User: The target is a transcriptional regulator, possibly one domain of it: MPIVNLPEKRYYTIGEVADAFGVNSSLIRFWEKEFNKLNPKKNSNGDRRYTLTDIEYIELIFNLVKKRGFTLEGAKQELSTNHRKLKNKKQLLEKLKGLKAELIDIKEELQK

The starting nanobody, numbered sequentially along its chain, is: EVQLVESGGGLVQPGGSLRLSCAASGFIFILSFMSWVRQAPGKGLEWVATISPLLGEIDYVDSVKGRFTISRDNAKKSLYLQMNSLRAEDTAVYYCAKVRYGFFGGTIEYRGQGTLVTVSS

Here is the predicted structure of the unmutated complex.
Amino acid sequence: MPIVNLPEKRYYTIGEVADAFGVNSSLIRFWEKEFNKLNPKKNSNGDRRYTLTDIEYIELIFNLVKKRGFTLEGAKQELSTNHRKLKNKKQLLEKLKGLKAELIDIKEELQK
Amino acid sequence: EVQLVESGGGLVQPGGSLRLSCAASGFIFILSFMSWVRQAPGKGLEWVATISPLLGEIDYVDSVKGRFTISRDNAKKSLYLQMNSLRAEDTAVYYCAKVRYGFFGGTIEYRGQGTLVTVSS
Repeated sequence: MPIVNLPEKRYYTIGEVADAFGVNSSLIRFWEKEFNKLNPKKNSNGDRRYTLTDIEYIELIFNLVKKRGFTLEGAKQELSTNHRKLKNKKQLLEKLKGLKAELIDIKEELQK
Repeated sequence: EVQLVESGGGLVQPGGSLRLSCAASGFIFILSFMSWVRQAPGKGLEWVATISPLLGEIDYVDSVKGRFTISRDNAKKSLYLQMNSLRAEDTAVYYCAKVRYGFFGGTIEYRGQGTLVTVSS
């Protein structure tokens, strides 16, 4: 079975994240202190391990704080609201995909 | 080594379309903000569009909104710019760029050699 070129890593270091975003690692550490939902796990040596989900949250913080000029408190409130809305939207999309698949199955059965 | 290789430029009449492509290697593309910038003859660099890595948030300079579409394919490590309804003022060398964000905003960290787009009747 060939392995398709999927994401190379399931975890990234703080240096890799900082370099990819083009920011200093100190900014990412600061955001960890300020945003309690940004809480990456650490390996046995104490090194931070960022999942893609952690990095998505960093991207949300970056957009609000760096690009849109929110205060830290404003960004915390906005992320709480938007995170819930995004989660609900993803759940609805998965339900709609399931319904579409069921309707396709019914259509094929009726055409036998 | 970081490489960004643009292609797809050419000569097109006003109102025409072109699609630019950029092949990226040597950095973690899927986590990087990617941009198109352009340089018209005798002018400085102008930012055109940016797409965020994971959430896919997109920003355009006002002059291209509704005409240009930036997209990315993370599996192919490729960036694209679909340019429709081209105008003479779109004539420029277009660069695929990775941007670094400092305290005072973004700067170009890496860019390719560029691809020339000429819009002329």

Every structure and binding effect discussed here is computed rather than measured.

In the first round, what does changing the binder's Phe103 to Leu do?

Expert: The design ranks about the same, so the starting sequence remains the working design. This CDR3 side chain loses its ring but stays hydrophobic. Neither version is placed reliably on the target, so there are no contacts to compare.

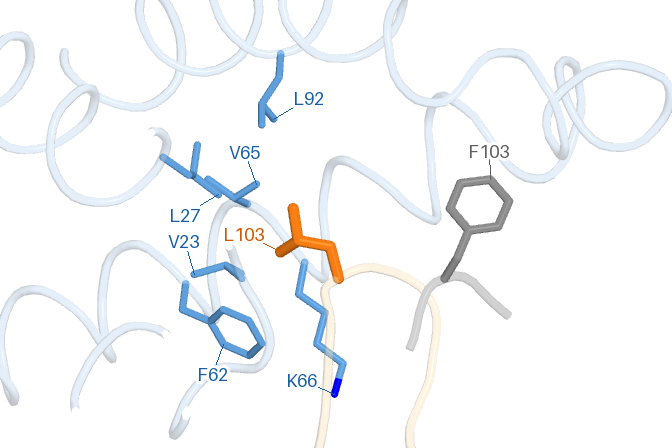
Phe103 to Leu near target Phe62, Val65 and Lys66, with the old binder overlaid on the new pose, the old side chain gray, the new one orange and target residues blue. Only one of the repeated predictions is pictured each time, with dashes for its possible hydrogen bonds; a bond that most other predictions lack is treated as absent in the text.

User: What about Ser32 to Leu together with Leu55 to Asn?

Expert: The pair ranks worse and is dropped. CDR1 gains a hydrophobic side chain while CDR2 loses one. The binding position is uncertain before and after, so contacts cannot explain the result.

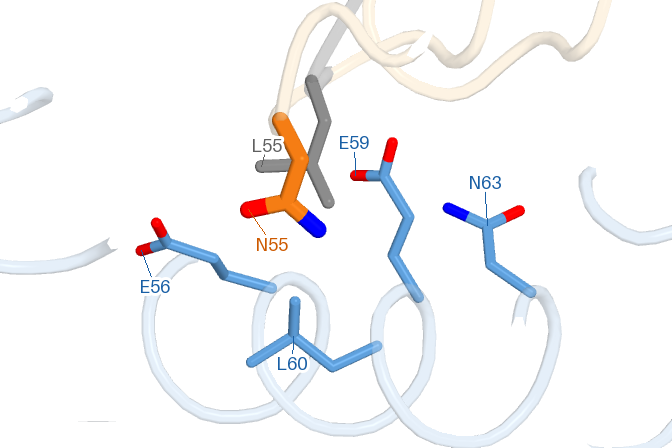
Leu55 to Asn, with target Glu56, Glu59, Leu60 and Asn63.

User: And Pro53 to Met with Arg100 to Tyr?

Expert: The modelled interface improves greatly, and both changes enter the working design. The nanobody now takes a defined position. In CDR2, Met53 lies against target Ala20, Phe21 and Glu59, and its backbone hydrogen-bonds to that glutamate. In CDR3, Tyr100 rests on target Phe21 and Gly22.

Methionine offers a flexible nonpolar chain and a backbone NH that proline lacks, while tyrosine replaces a positive charge with an aromatic ring. Both plausibly suit this patch, but their contributions cannot be separated.

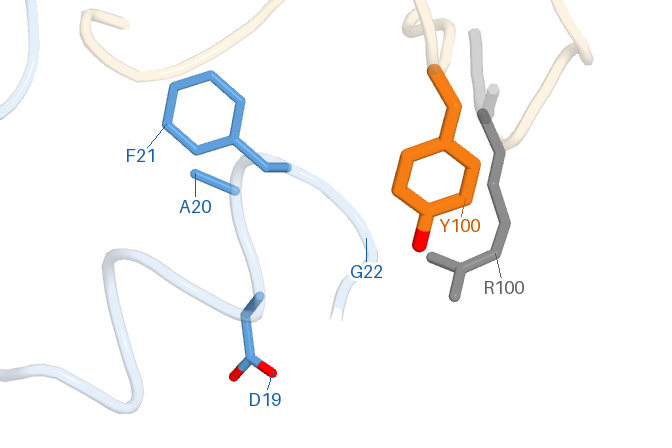
Arg100 to Tyr near target Asp19, Ala20, Phe21 and Gly22, with the old binder overlaid on the new pose.

User: How does Leu31 to Val fare?

Expert: It ranks far worse. Leu31 in CDR1 touches target Tyr12 and Ile55, and with valine the binder has no dependable placement. Valine is also hydrophobic, but it is shorter and branches closer to the backbone, so it may fail to span those residues. Leucine stays.

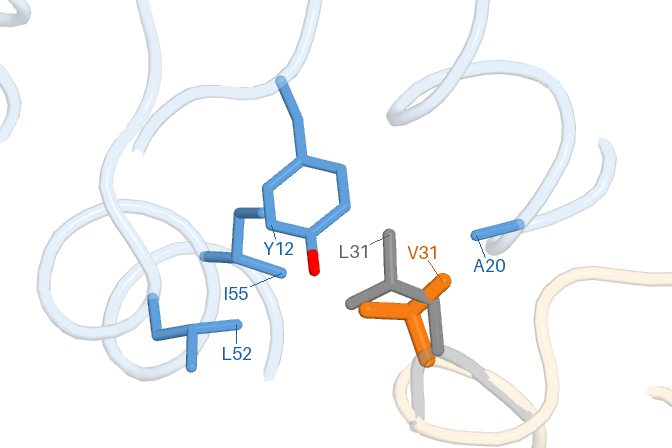
Leu31 to Val, overlaid on the earlier pose beside target Tyr12, Ala20, Leu52 and Ile55.

User: What happens with Met53 to Trp?

Expert: This change is expected to hurt badly and is not kept. Methionine fits against target Ala20, Phe21 and Glu59, whereas tryptophan leaves the binding position unresolved. Its rigid double ring is probably too bulky for that space.

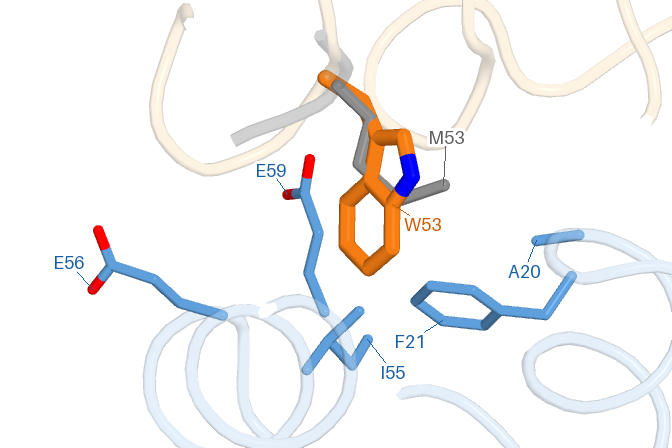
Met53 to Trp, overlaid on the earlier pose near target Ala20, Phe21 and Glu59.

User: What about Met53 to Phe plus Leu55 to Thr?

Expert: The modelled interface deteriorates sharply, so the working design stands. There, Met53 meets target Ala20 and Phe21, Leu55 lies along target Glu56, Glu59 and Leu60, and both backbones hydrogen-bond to Glu59. The variant cannot be positioned with confidence. A stiff ring at 53, a smaller and more polar residue at 55, or both could be responsible.

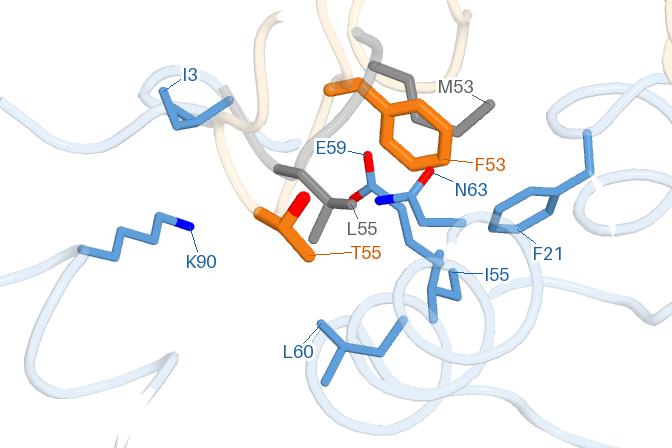
Met53 to Phe and Leu55 to Thr, with target Phe21, Ile55, Glu59 and Leu60.

User: And Leu31 to Met?

Expert: It ranks worse, and leucine is retained. Methionine still reaches target Tyr12 and Ile55, but the binder's nearby Ile28 loses its contact with target Glu16. Taken with the valine result, this suggests that leucine's particular shape helps seat CDR1.

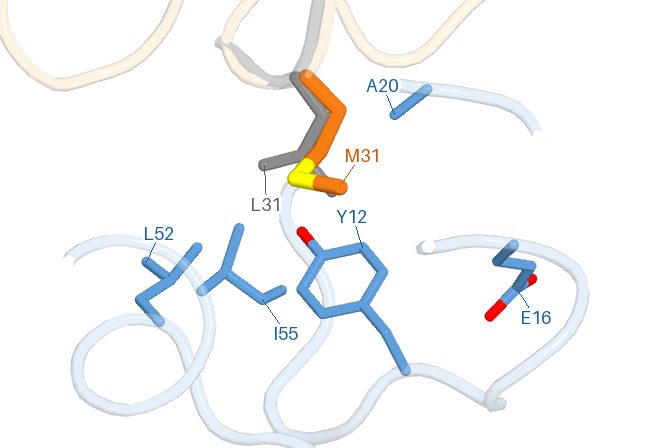
Leu31 to Met near target Tyr12, Glu16 and Ile55, with the old binder overlaid on the new pose.

User: This round pairs Leu55 to Ser with Glu57 to Gln. What follows?

Expert: Together they rank far worse, and neither is kept. Beforehand, Leu55 covers target Glu56, Glu59 and Leu60, while Glu57, also in CDR2, hydrogen-bonds to target Asn63. Afterward, no reliable arrangement emerges. Serine removes nonpolar surface and glutamine removes a charge, and either loss might matter.

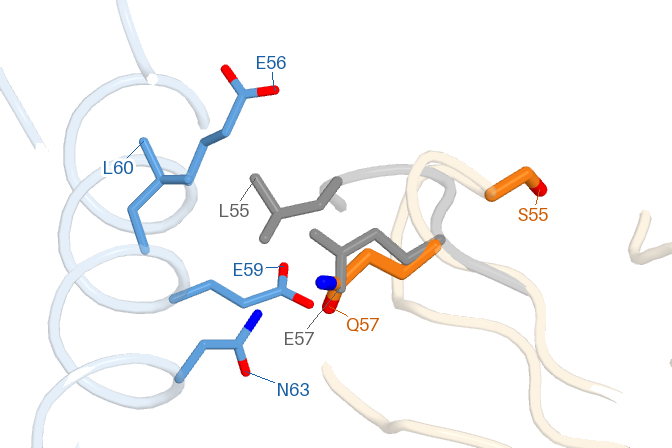
Leu55 to Ser and Glu57 to Gln, overlaid on the earlier pose by target Glu56, Glu59, Leu60 and Asn63.

User: What does Met53 to Lys do?

Expert: It is expected to hurt severely, so methionine stays. The contacts with target Ala20, Phe21 and Glu59 give way to an uncertain placement. Lysine is similarly long and flexible, but burying its charge against alanine and phenylalanine is probably costly, even with a glutamate nearby.

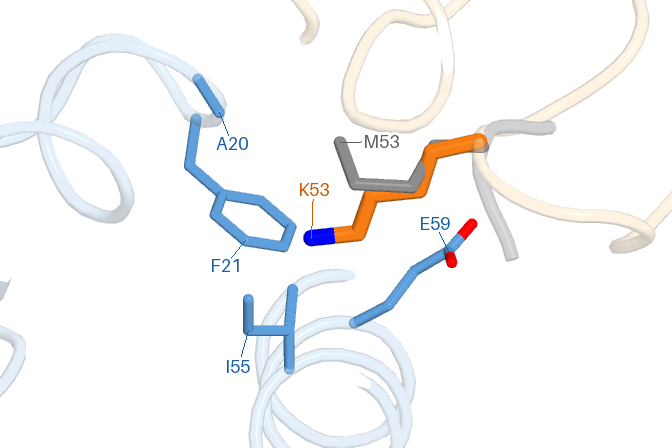
Met53 to Lys, overlaid on the earlier pose among target Ala20, Phe21, Ile55 and Glu59.

User: How about Phe104 to Ser?

Expert: The design ranks better, and Ser104 is carried forward. Neither residue at this CDR3 position keeps a consistent contact with the target, so the contacts do not explain the gain. A small polar side chain may simply suit the loop better.

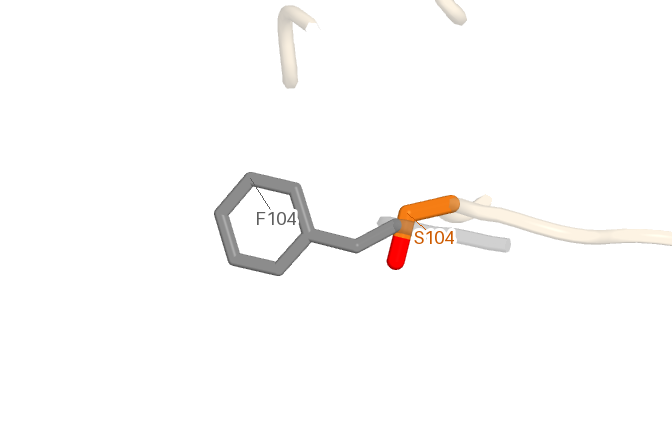
Phe104 to Ser, with no target residue close enough to draw.

User: What comes of Leu54 to Tyr with Leu55 to Phe?

Expert: The modelled interface deteriorates greatly, and both leucines remain. Leu54 in CDR2 nestles against target Leu52, Ile55 and Glu56, while the binder's Leu55 continues along the helix to Leu60. Both backbones hydrogen-bond to target Glu59. With two aromatic rings the pose becomes doubtful, perhaps because one or both crowd the loop away from that glutamate.

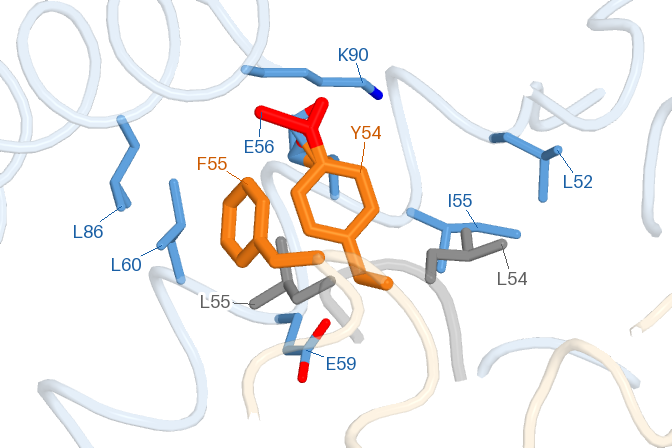
Leu54 to Tyr and Leu55 to Phe, with target Leu52, Ile55, Glu56, Glu59 and Leu60.

User: And Leu55 to Lys?

Expert: That ranks far worse and is discarded. Leucine's neighbours include target Glu56 and Glu59, so a positive charge might look attractive, yet lysine yields no trustworthy pose. Leucine probably uses the carbon portions of those glutamates, together with target Leu60, as a nonpolar surface.

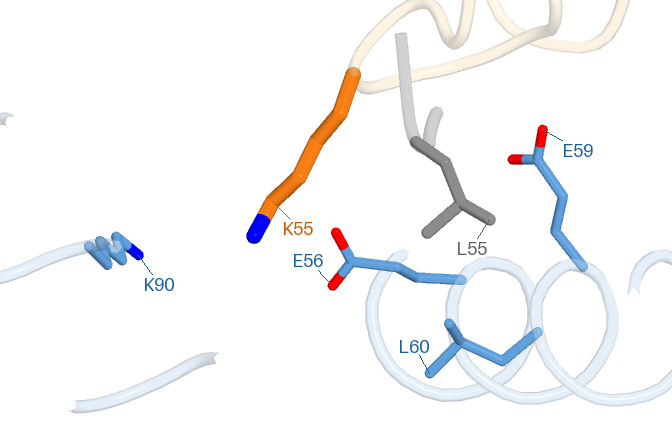
Leu55 to Lys, overlaid on the earlier pose near target Glu56, Glu59, Leu60 and Lys90.

User: What about Ile28 to Asn combined with Leu55 to Phe?

Expert: The combination is expected to hurt a great deal and is set aside. In the working design, Ile28 in CDR1 touches target Tyr12 and Glu16, and Leu55 sits by target Glu59 and Leu60. The variant has no clear position. Polarity at 28 or bulk at 55 could be the cause, and this round does not distinguish them.

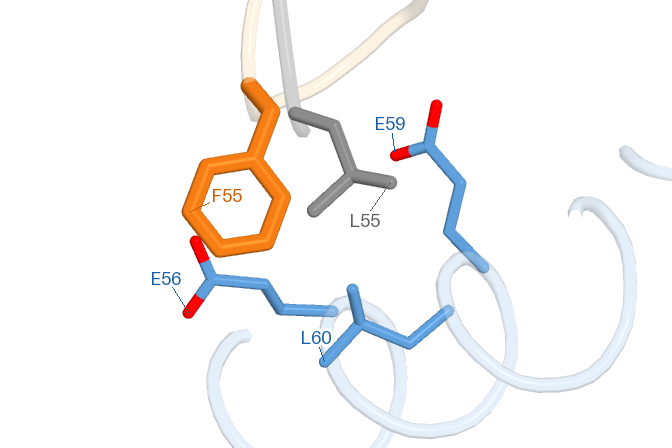
Leu55 to Phe, overlaid on the earlier pose beside target Glu56, Glu59 and Leu60.

User: How does Met53 to Gly turn out?

Expert: It ranks far worse, leaving Met53 in place. Glycine only grazes target Glu59, without methionine's backbone hydrogen bond or its contacts with target Ala20 and Phe21. Since glycine also has a backbone NH, the side chain seems necessary to fill the space and hold the backbone in position.

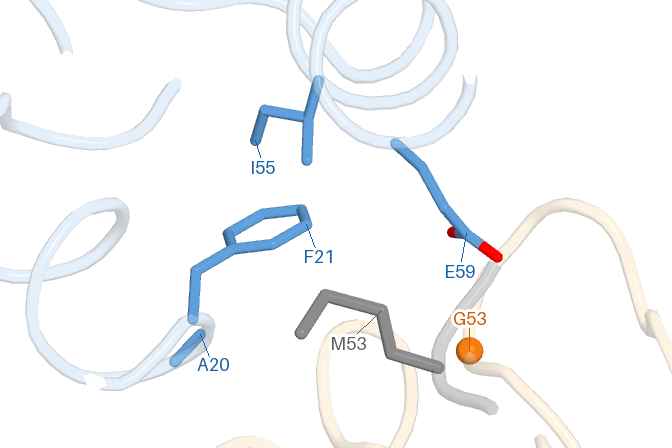
Met53 to Gly, with target Ala20, Phe21, Ile55 and Glu59.

User: And Leu55 to Trp?

Expert: The modelled interface deteriorates, so the change is dropped. Tryptophan keeps leucine's contacts with target Glu56, Glu59 and Leu60 and the backbone bond to Glu59. It also hydrogen-bonds to the backbone of Glu56 and reaches target Leu86, Lys87 and Lys90. These additions do not explain the decline, but they show that touching more of the target need not improve a design.

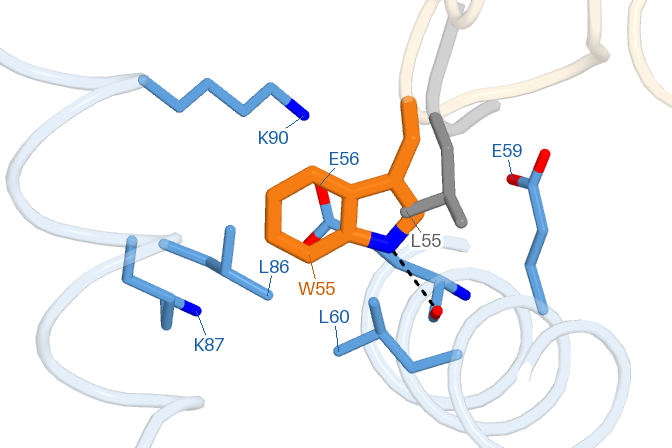
Leu55 to Trp, with target Glu56, Glu59, Leu60, Leu86, Lys87 and Lys90.

User: What is the effect of Tyr101 to Asn?

Expert: The ranking is essentially unchanged, and the working design keeps tyrosine. Both residues touch target Phe62 from CDR3, which suggests that this contact does not require an aromatic ring.

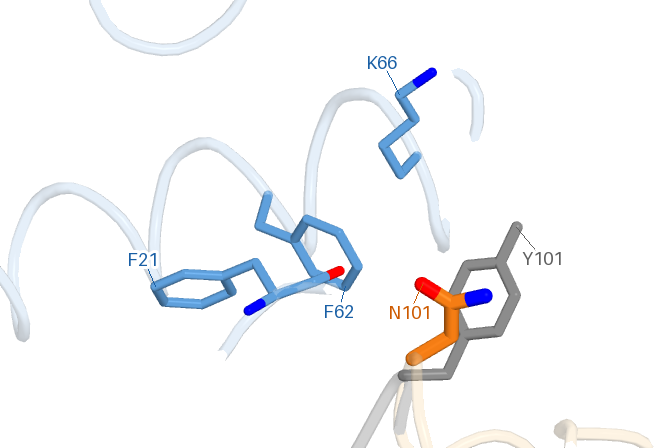
Tyr101 to Asn, with target Phe21, Phe62 and Lys66.

User: What about Leu55 to Ile?

Expert: This change is expected to help, and it joins the working design. Isoleucine preserves the backbone bond to target Glu59 and the contacts with Glu59 and Leu60, while trading target Glu56 for Asn63. Elsewhere, binder Glu57 gains a salt bridge to target Lys67, binder Ser52 loses its hydrogen bond to Glu59, and binder Leu54 loses touch with target Leu52. The different branching may shift CDR2 favorably while conserving size and hydrophobicity.

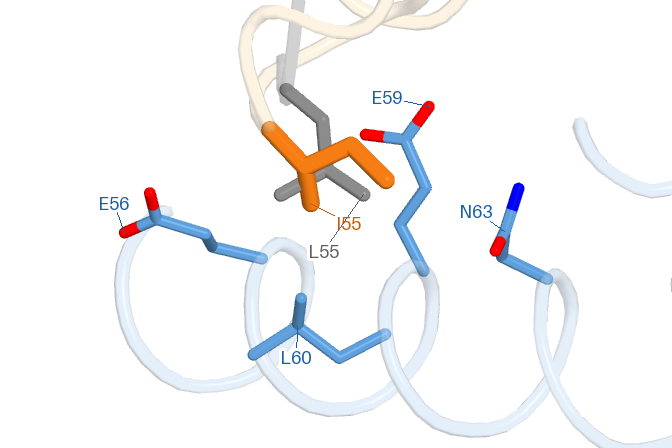
Leu55 to Ile, with target Glu56, Glu59, Leu60 and Asn63.

User: Which design is best overall?

Expert: The one carrying Pro53 to Met, Leu55 to Ile, Arg100 to Tyr and Phe104 to Ser. It ranks far better than the start, and its interface is predicted with moderate confidence.

Its sequence is: EVQLVESGGGLVQPGGSLRLSCAASGFIFILSFMSWVRQAPGKGLEWVATISMLIGEIDYVDSVKGRFTISRDNAKKSLYLQMNSLRAEDTAVYYCAKVYYGFSGGTIEYRGQGTLVTVSS

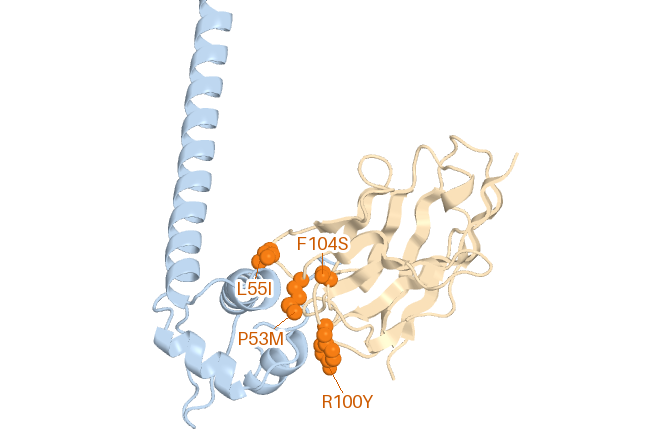
The whole final complex, with the target pale blue, the binder pale orange and side chains that differ from the start as orange spheres.

User: What does this target want from a binder?

Expert: The predictions favor a hydrophobic CDR2 whose backbone at Met53, Leu54 and Ile55 hydrogen-bonds to target Glu59. At binder position 53, flexible, uncharged methionine suits target Ala20 and Phe21, while tryptophan, lysine and glycine rank far worse. At 55, a medium aliphatic side chain is preferred, with isoleucine ahead of leucine, tryptophan worse and lysine far worse. Leu54 meets target Ile55 and Glu56, though no change tests it alone.

In CDR1, the predictions favor Leu31 over valine or methionine against target Tyr12 and Ile55, with binder Ile28, Ile30 and Phe33 adding nonpolar contacts. The binder's acidic Glu57 and Asp59 pair with target Lys67. In CDR3, Tyr100 touches target Gly22, and Tyr101 meets target Phe62 and Lys66, although asparagine ranks similarly at 101 in an earlier design. Position 104 makes no lasting contact and does better with serine than phenylalanine.

The predictions argue against bulky rings or lysine at binder positions 53 and 55, even beside target glutamates, and against shortening the side chains at 31 and 53.